# Shaping a minibinder to fit RsfS

The site considered here on the ribosomal silencing factor RsfS, from Bacteroidota, poses a mixed chemical problem. Its strands and loops present aliphatic and aromatic side chains beside acidic groups and exposed backbone. A binder must cover the nonpolar surface while leaving polar groups a partner or access to water.

Target sequence: MEKTEKLVDTIIKGVQEKKGEEIVVINLTEIEGAIAKYFVICQGNSPTQVEAIASSIGDIVRESLHEKPIHVAGLGNNQWVAIDFSDVLVHVFLPETRTYYNLEMLWEDAKLTKIPNLD

The starting design is a helical minibinder of 92 residues: MKRAEEIFEKLKAIRAGGGSQEELYKEIVEFVKEKRKEQPDNEIVQQMKKIVDGMDDAVKNYGYKDSMLQAHLLGFLIYLALYIRRERRANQ

All structures and outcomes below are computed predictions, and real binding may differ. Each round mutates the reference, meaning the best binder so far, and is compared with it.

## 1. A71L

Predicted affinity increases greatly with A71L. On binder helix 4, Ala71 touches only target Ala73, whereas leucine also reaches target Trp80 and Ala82. Covering this nonpolar strand surface probably outweighs the packing lost at binder Gln70 and Ile78. This variant becomes the reference.

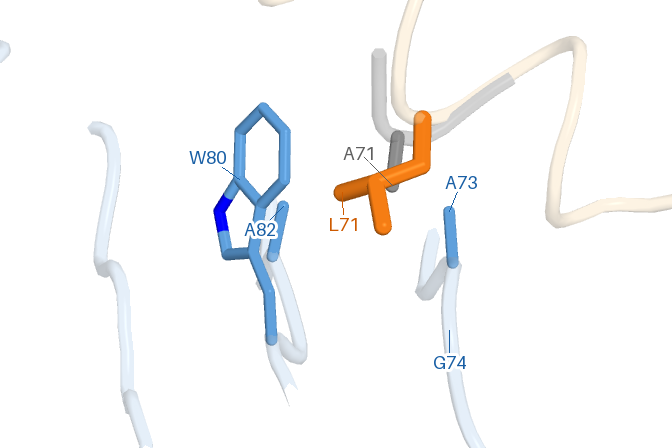
A71L, with the old side chain in gray, the new in orange, and target Ala73, Gly74, Trp80 and Ala82 in blue. Here and below, any dashes link polar atoms that lie close in one sampled model; some don't hold up in repeat predictions, and the text doesn't count them.

## 2. L71M

L71M is strongly disfavored by the calculation. Methionine still meets target Ala73 and Trp80 but loses Ala82. Both side chains are hydrophobic, so the advantage of leucine, which stays, likely lies in its branched shape.

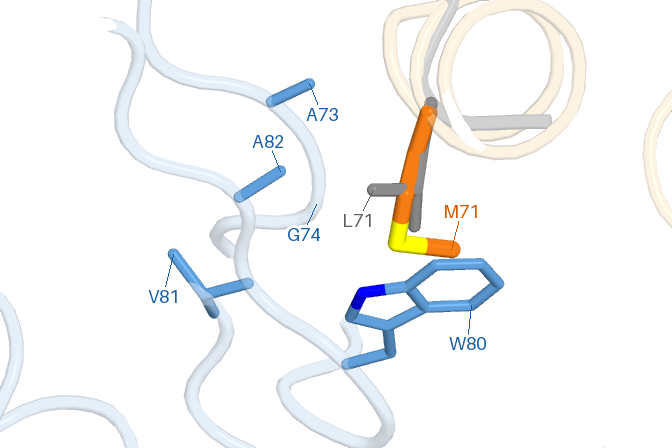
L71M beside target Ala73, Trp80 and Ala82.

## 3. Q70H and G75L

With Q70H and G75L, predicted binding is much weaker. Binder position 70 trades a hydrogen bond to target His71 for packing. Binder Gly75 only grazes target Trp80, while leucine presses against target Trp80, Tyr101 and Leu103. That may amount to crowding, although this round cannot separate the mutations. The pair is dropped.

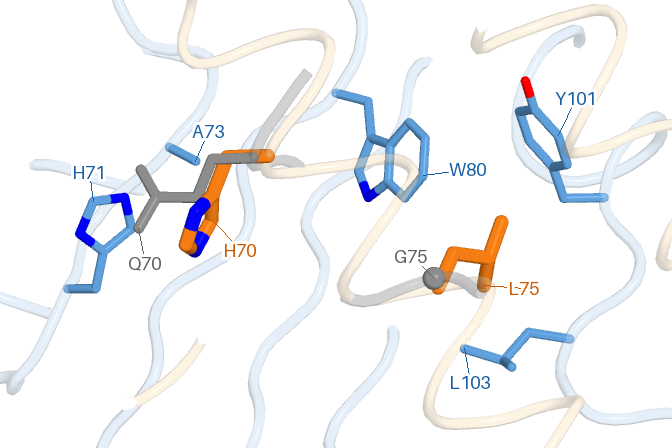
Q70H and G75L with target His71, Trp80, Tyr101 and Leu103.

## 4. R15H and A81M

Together, R15H and A81M are predicted to impair binding. Arg15, on binder helix 1, forms a salt bridge with target Asp84 and hydrogen bonds to the backbone of target Ile35 and Ser86. Histidine exchanges these for a hydrogen bond and packing with that aspartate. Binder Met81 gains contact with target Ala34 and Trp107, but the combination falls short and is set aside.

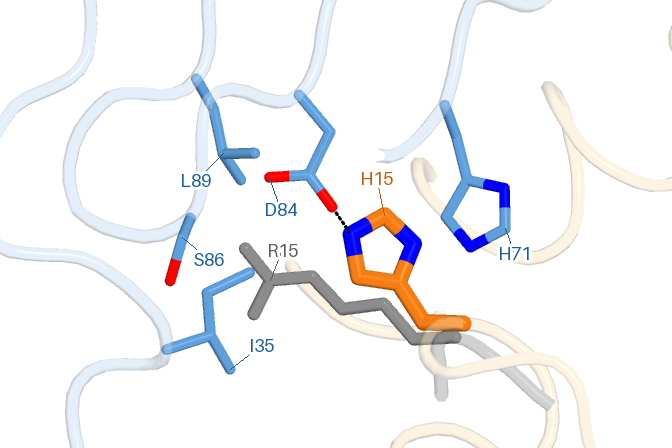
R15H among target Ile35, His71, Asp84 and Ser86.

## 5. I78L and R89Y

Predicted affinity decreases sharply with I78L and R89Y. At binder position 78, leucine keeps target Phe39 but swaps target Trp107 for Ile35. Farther along helix 4, tyrosine gives up the salt bridge to target Asp109 and finds no lasting partner. Either loss could matter, and the reference stands.

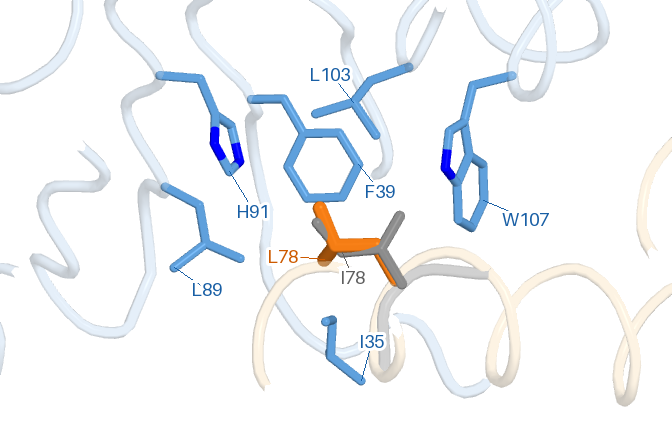
I78L near target Ile35, Phe39 and Trp107.

## 6. F8Y

F8Y is predicted to destabilize the complex. Both rings reach from binder helix 1 to target Ile35, and tyrosine adds a hydrogen bond to the backbone of target Gly33. The new bond may not repay the cost of stripping water from the hydroxyl. Phenylalanine remains.

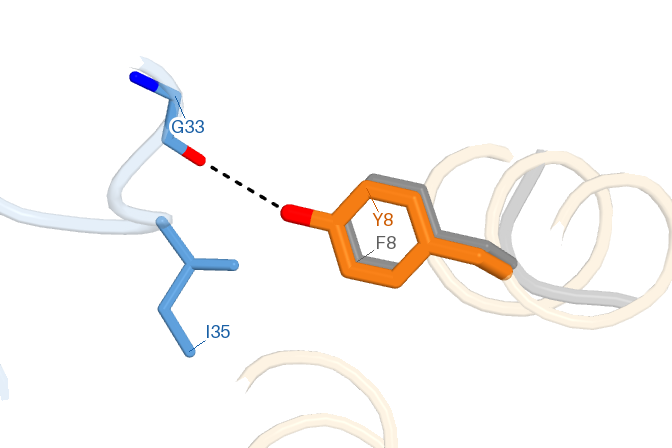
F8Y next to target Gly33 and Ile35.

## 7. L74M and I78Y

The calculation heavily disfavors L74M with I78Y. Binder position 74 loses its faint contact with the target strands. Binder Tyr78 retains target Phe39 and Trp107, adds Leu103, and hydrogen bonds to that tryptophan and the leucine's backbone. These gains do not explain the result, though the large polar ring may be hard to accommodate. Neither mutation is kept.

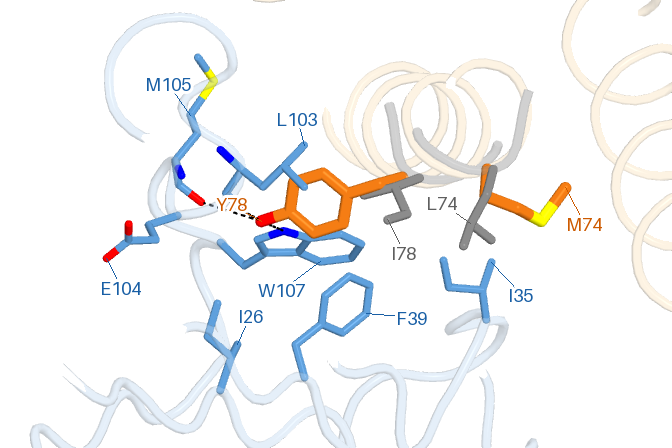
L74M and I78Y with target Ile35, Phe39, Leu103 and Trp107.

## 8. L71P and L82M

Combining L71P and L82M makes predicted binding far weaker. Binder Pro71 loses target Ala82, while binder Met82 preserves the contacts with target Leu106 and Trp107. Proline, which can also distort a helix, is the likelier cause, but it is not tested alone. Both leucines stay.

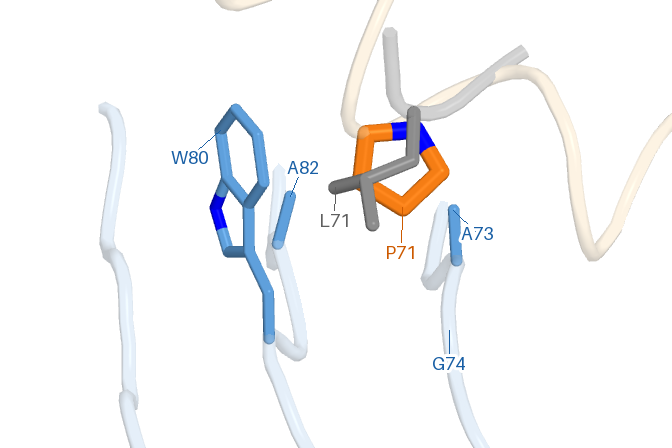
L71P facing target Ala73, Trp80 and Ala82.

## 9. G75A

Predicted affinity decreases with G75A. The added methyl group turns a glancing contact with target Trp80 into direct packing. As the leucine in round 3 also suggests, binder helix 4 may lie too close to the target here to admit a side chain. Glycine is retained.

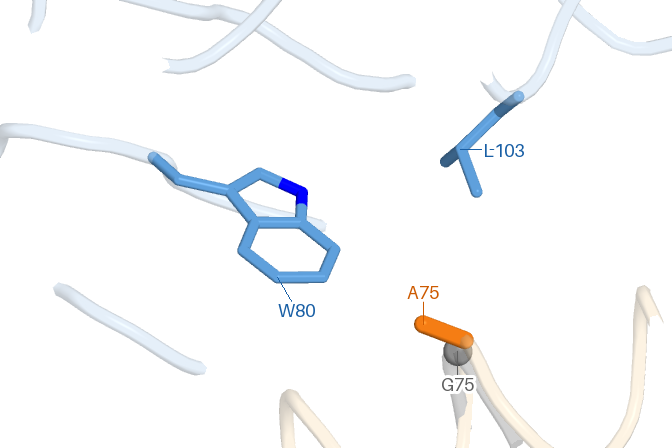
G75A beside target Trp80 and Leu103.

## 10. M68K

M68K is disfavored by the calculation. Early in binder helix 4, Met68 rests on the target loop at Gly74 and Asn77. Lysine keeps the asparagine contact and hydrogen bonds to the backbone of target Leu75, but leaves the glycine. Nonpolar cover seems to suit this loop better, and methionine stays.

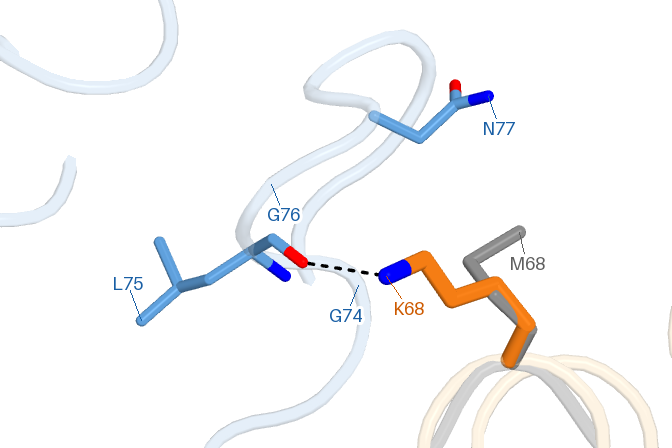
M68K along target Gly74, Leu75, Gly76 and Asn77.

## 11. G75Y

G75Y is predicted to impair binding severely. Tyrosine reaches target His91, Phe93 and Tyr101, hydrogen bonding to the histidine. Meanwhile, binder His72 loses its packing against target Tyr101, and binder Tyr79 its hydrogen bond to the backbone of target Asn102. The ring apparently makes room by displacing its neighbors, and it is not kept.

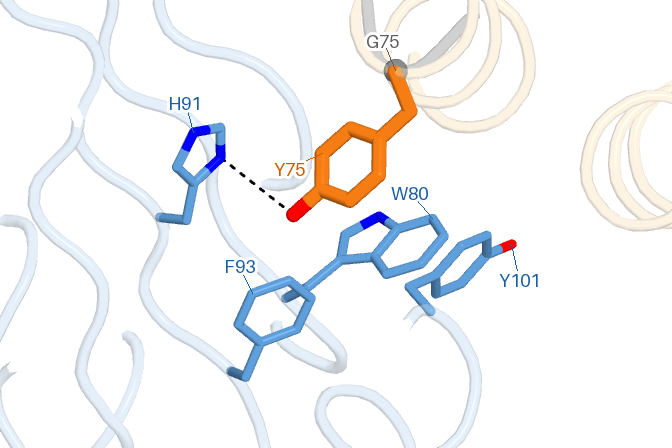
G75Y among target Trp80, His91, Phe93 and Tyr101.

## 12. G54R

Predicted affinity is essentially unchanged by G54R. From binder helix 3, arginine lies against target Tyr100 and Tyr101, where glycine hardly makes contact. Losses elsewhere, including binder His72 against target Trp80, may cancel the gain. The reference keeps glycine.

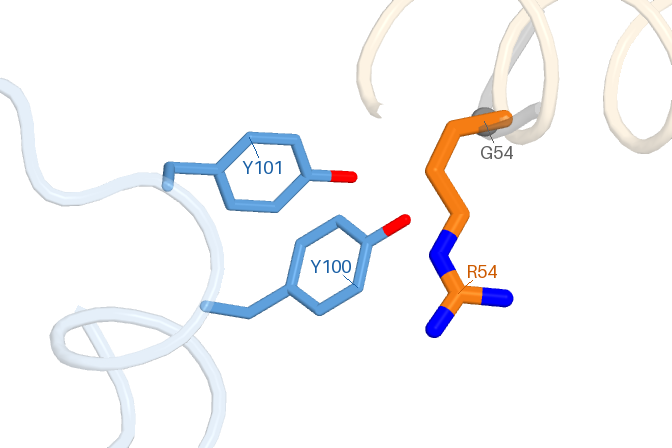
G54R with target Tyr100 and Tyr101.

## 13. R86Q

R86Q leaves predicted binding about the same. Late in binder helix 4, Arg86 hydrogen bonds to the backbone of target Leu106, whereas glutamine makes no persistent contact. Water may readily replace this bond. The mutation is not carried forward.

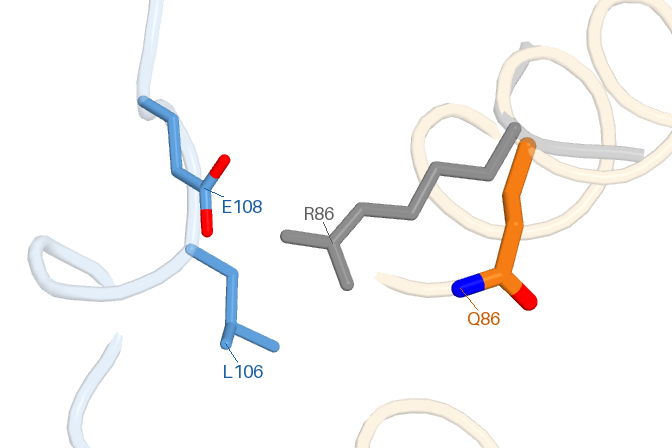
R86Q near target Leu106 and Glu108.

## 14. R15Q

With R15Q, predicted binding is weaker. Glutamine is neutral and shorter than arginine, and it holds neither target Asp84 nor the backbone of target Ile35 and Ser86. Polarity alone appears insufficient, so arginine remains.

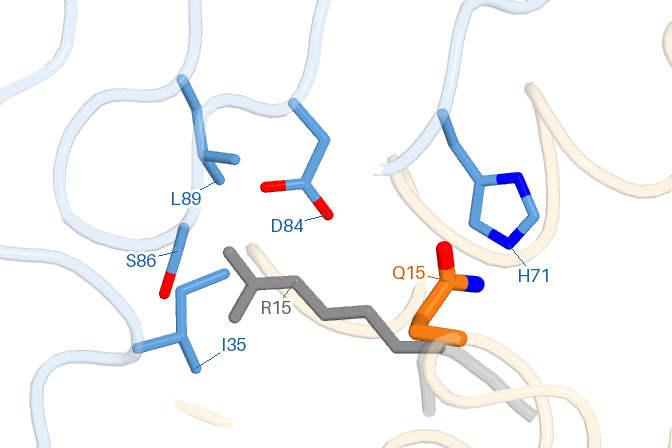
R15Q opposite target Ile35, Asp84 and Ser86.

## 15. R15V

R15V is predicted to destabilize the complex greatly. Valine merely brushes target His71 and Asp84, and binder His72 loses target Trp80. Together with the histidine and glutamine variants, this suggests that the site needs the reach, charge and hydrogen bond donors of arginine, which is retained.

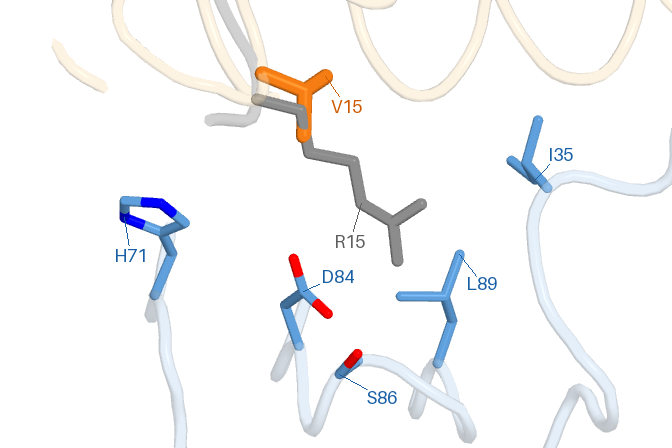
R15V with target Ile35, His71, Asp84 and Ser86.

## 16. Q70H

On its own, Q70H is predicted to improve binding. Histidine packs against target His71 in place of glutamine's hydrogen bond, and binder Arg15 gains packing with target Asp84 and Leu89. A closer fit across the strands may explain the benefit. This variant becomes the reference, and it points to G75L as the liability in round 3.

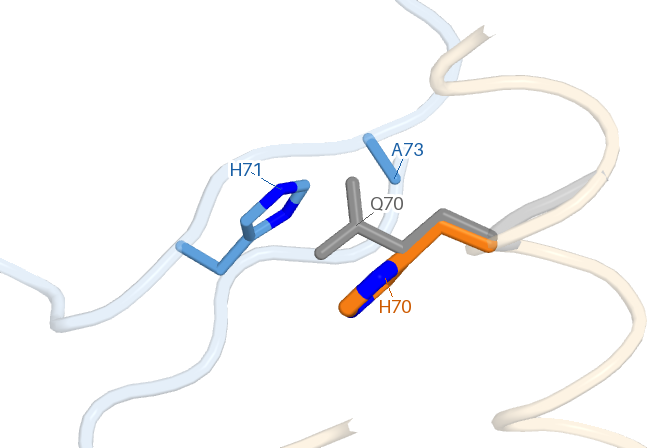
Q70H beside target His71 and Ala73.

## 17. L77R

Predicted affinity decreases steeply with L77R. Arginine still reaches from binder helix 4 to target Ile35, but binder Arg15 loses its newly gained packing. Placing a charge against a hydrophobic side chain is probably costly. Leucine stays.

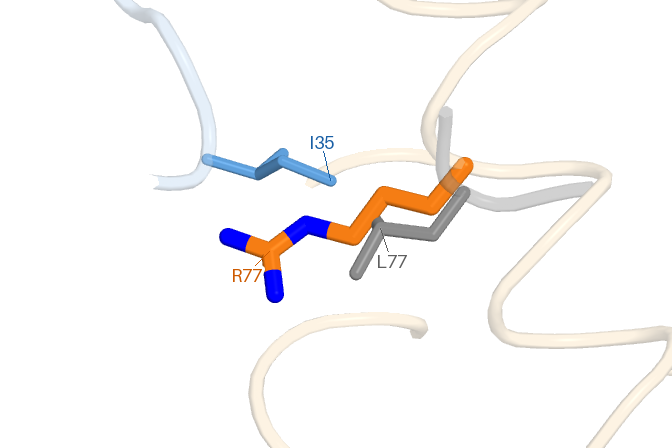
L77R next to target Ile35.

## 18. L77V and I78M

The pair L77V and I78M is strongly disfavored by the calculation. Binder Val77 keeps target Ile35, and binder Met78 extends beyond target Phe39 to His91 and Leu103, while binder Arg15 loses packing with target Asp84. The contacts do not readily explain so large a drop. Neither mutation is kept.

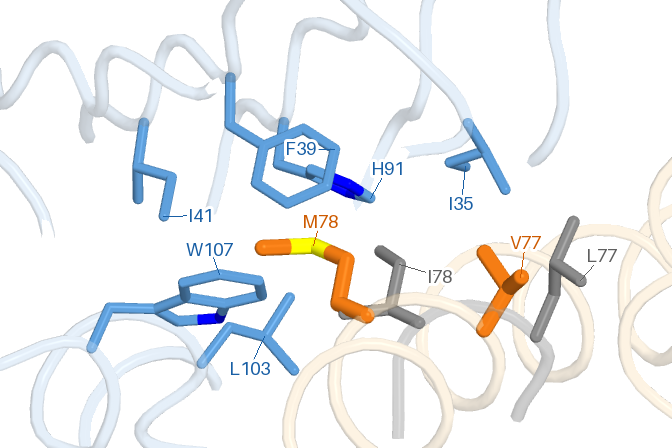
L77V and I78M among target Ile35, Phe39, His91 and Leu103.

## 19. L24A and I51L

With L24A and I51L, predicted binding is stronger. On binder helix 3, Leu51 adds target Trp80 to the existing contact with target Tyr101. Binder Lys50 gains a hydrogen bond to the backbone of target Tyr100, and binder Ile78 gains target Trp107. Position 24, on binder helix 2, has no stable target contact before or after. Leucine's fit against the aromatic rings is a plausible cause, though an indirect effect of L24A cannot be excluded. Both mutations are carried forward.

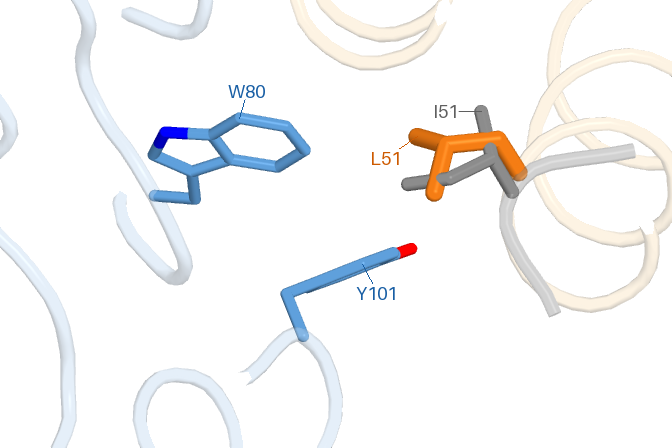
I51L with target Trp80 and Tyr101.

## What RsfS wants from a binder

The best design overall carries L24A, I51L, Q70H and A71L. Its interface is modelled with confidence, and its predicted binding is far stronger than that of the start.

Final sequence: MKRAEEIFEKLKAIRAGGGSQEEAYKEIVEFVKEKRKEQPDNEIVQQMKKLVDGMDDAVKNYGYKDSMLHLHLLGFLIYLALYIRRERRANQ

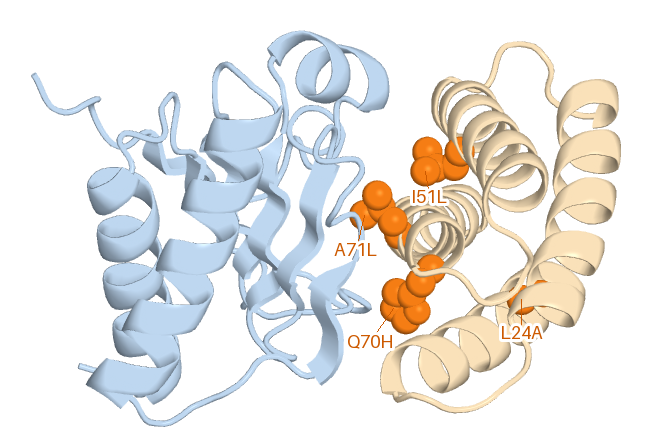
The final complex, with the target pale blue, the binder pale orange and the side chains that differ from the start as orange spheres.

The predictions favor a closely fitted helix 4 at the heart of the interface. Binder Leu71 supplies a branched hydrophobic side chain for target Ala73, Trp80 and Ala82, binder His70 lays a ring against target His71, and binder Gly75 appears to permit a close approach. Nonpolar side chains are preferred at binder positions 8 and 77, against target Ile35, and at position 68, against the target Gly74 loop. Binder Ile78 meets target Phe39 and Trp107, and binder Leu51 meets target Trp80 and Tyr101, although the evidence for both comes only from paired mutations.

Among polar contacts, the calculation favors a long, positive side chain at binder position 15, where arginine engages target Asp84 and nearby backbone. Binder positions 54 and 86 tolerate the substitutions tried. The predictions argue against shortening binder Arg15, adding a side chain at position 75, placing positive charge at 68 or 77, and assuming that an extra contact or hydrogen bond will pay for itself.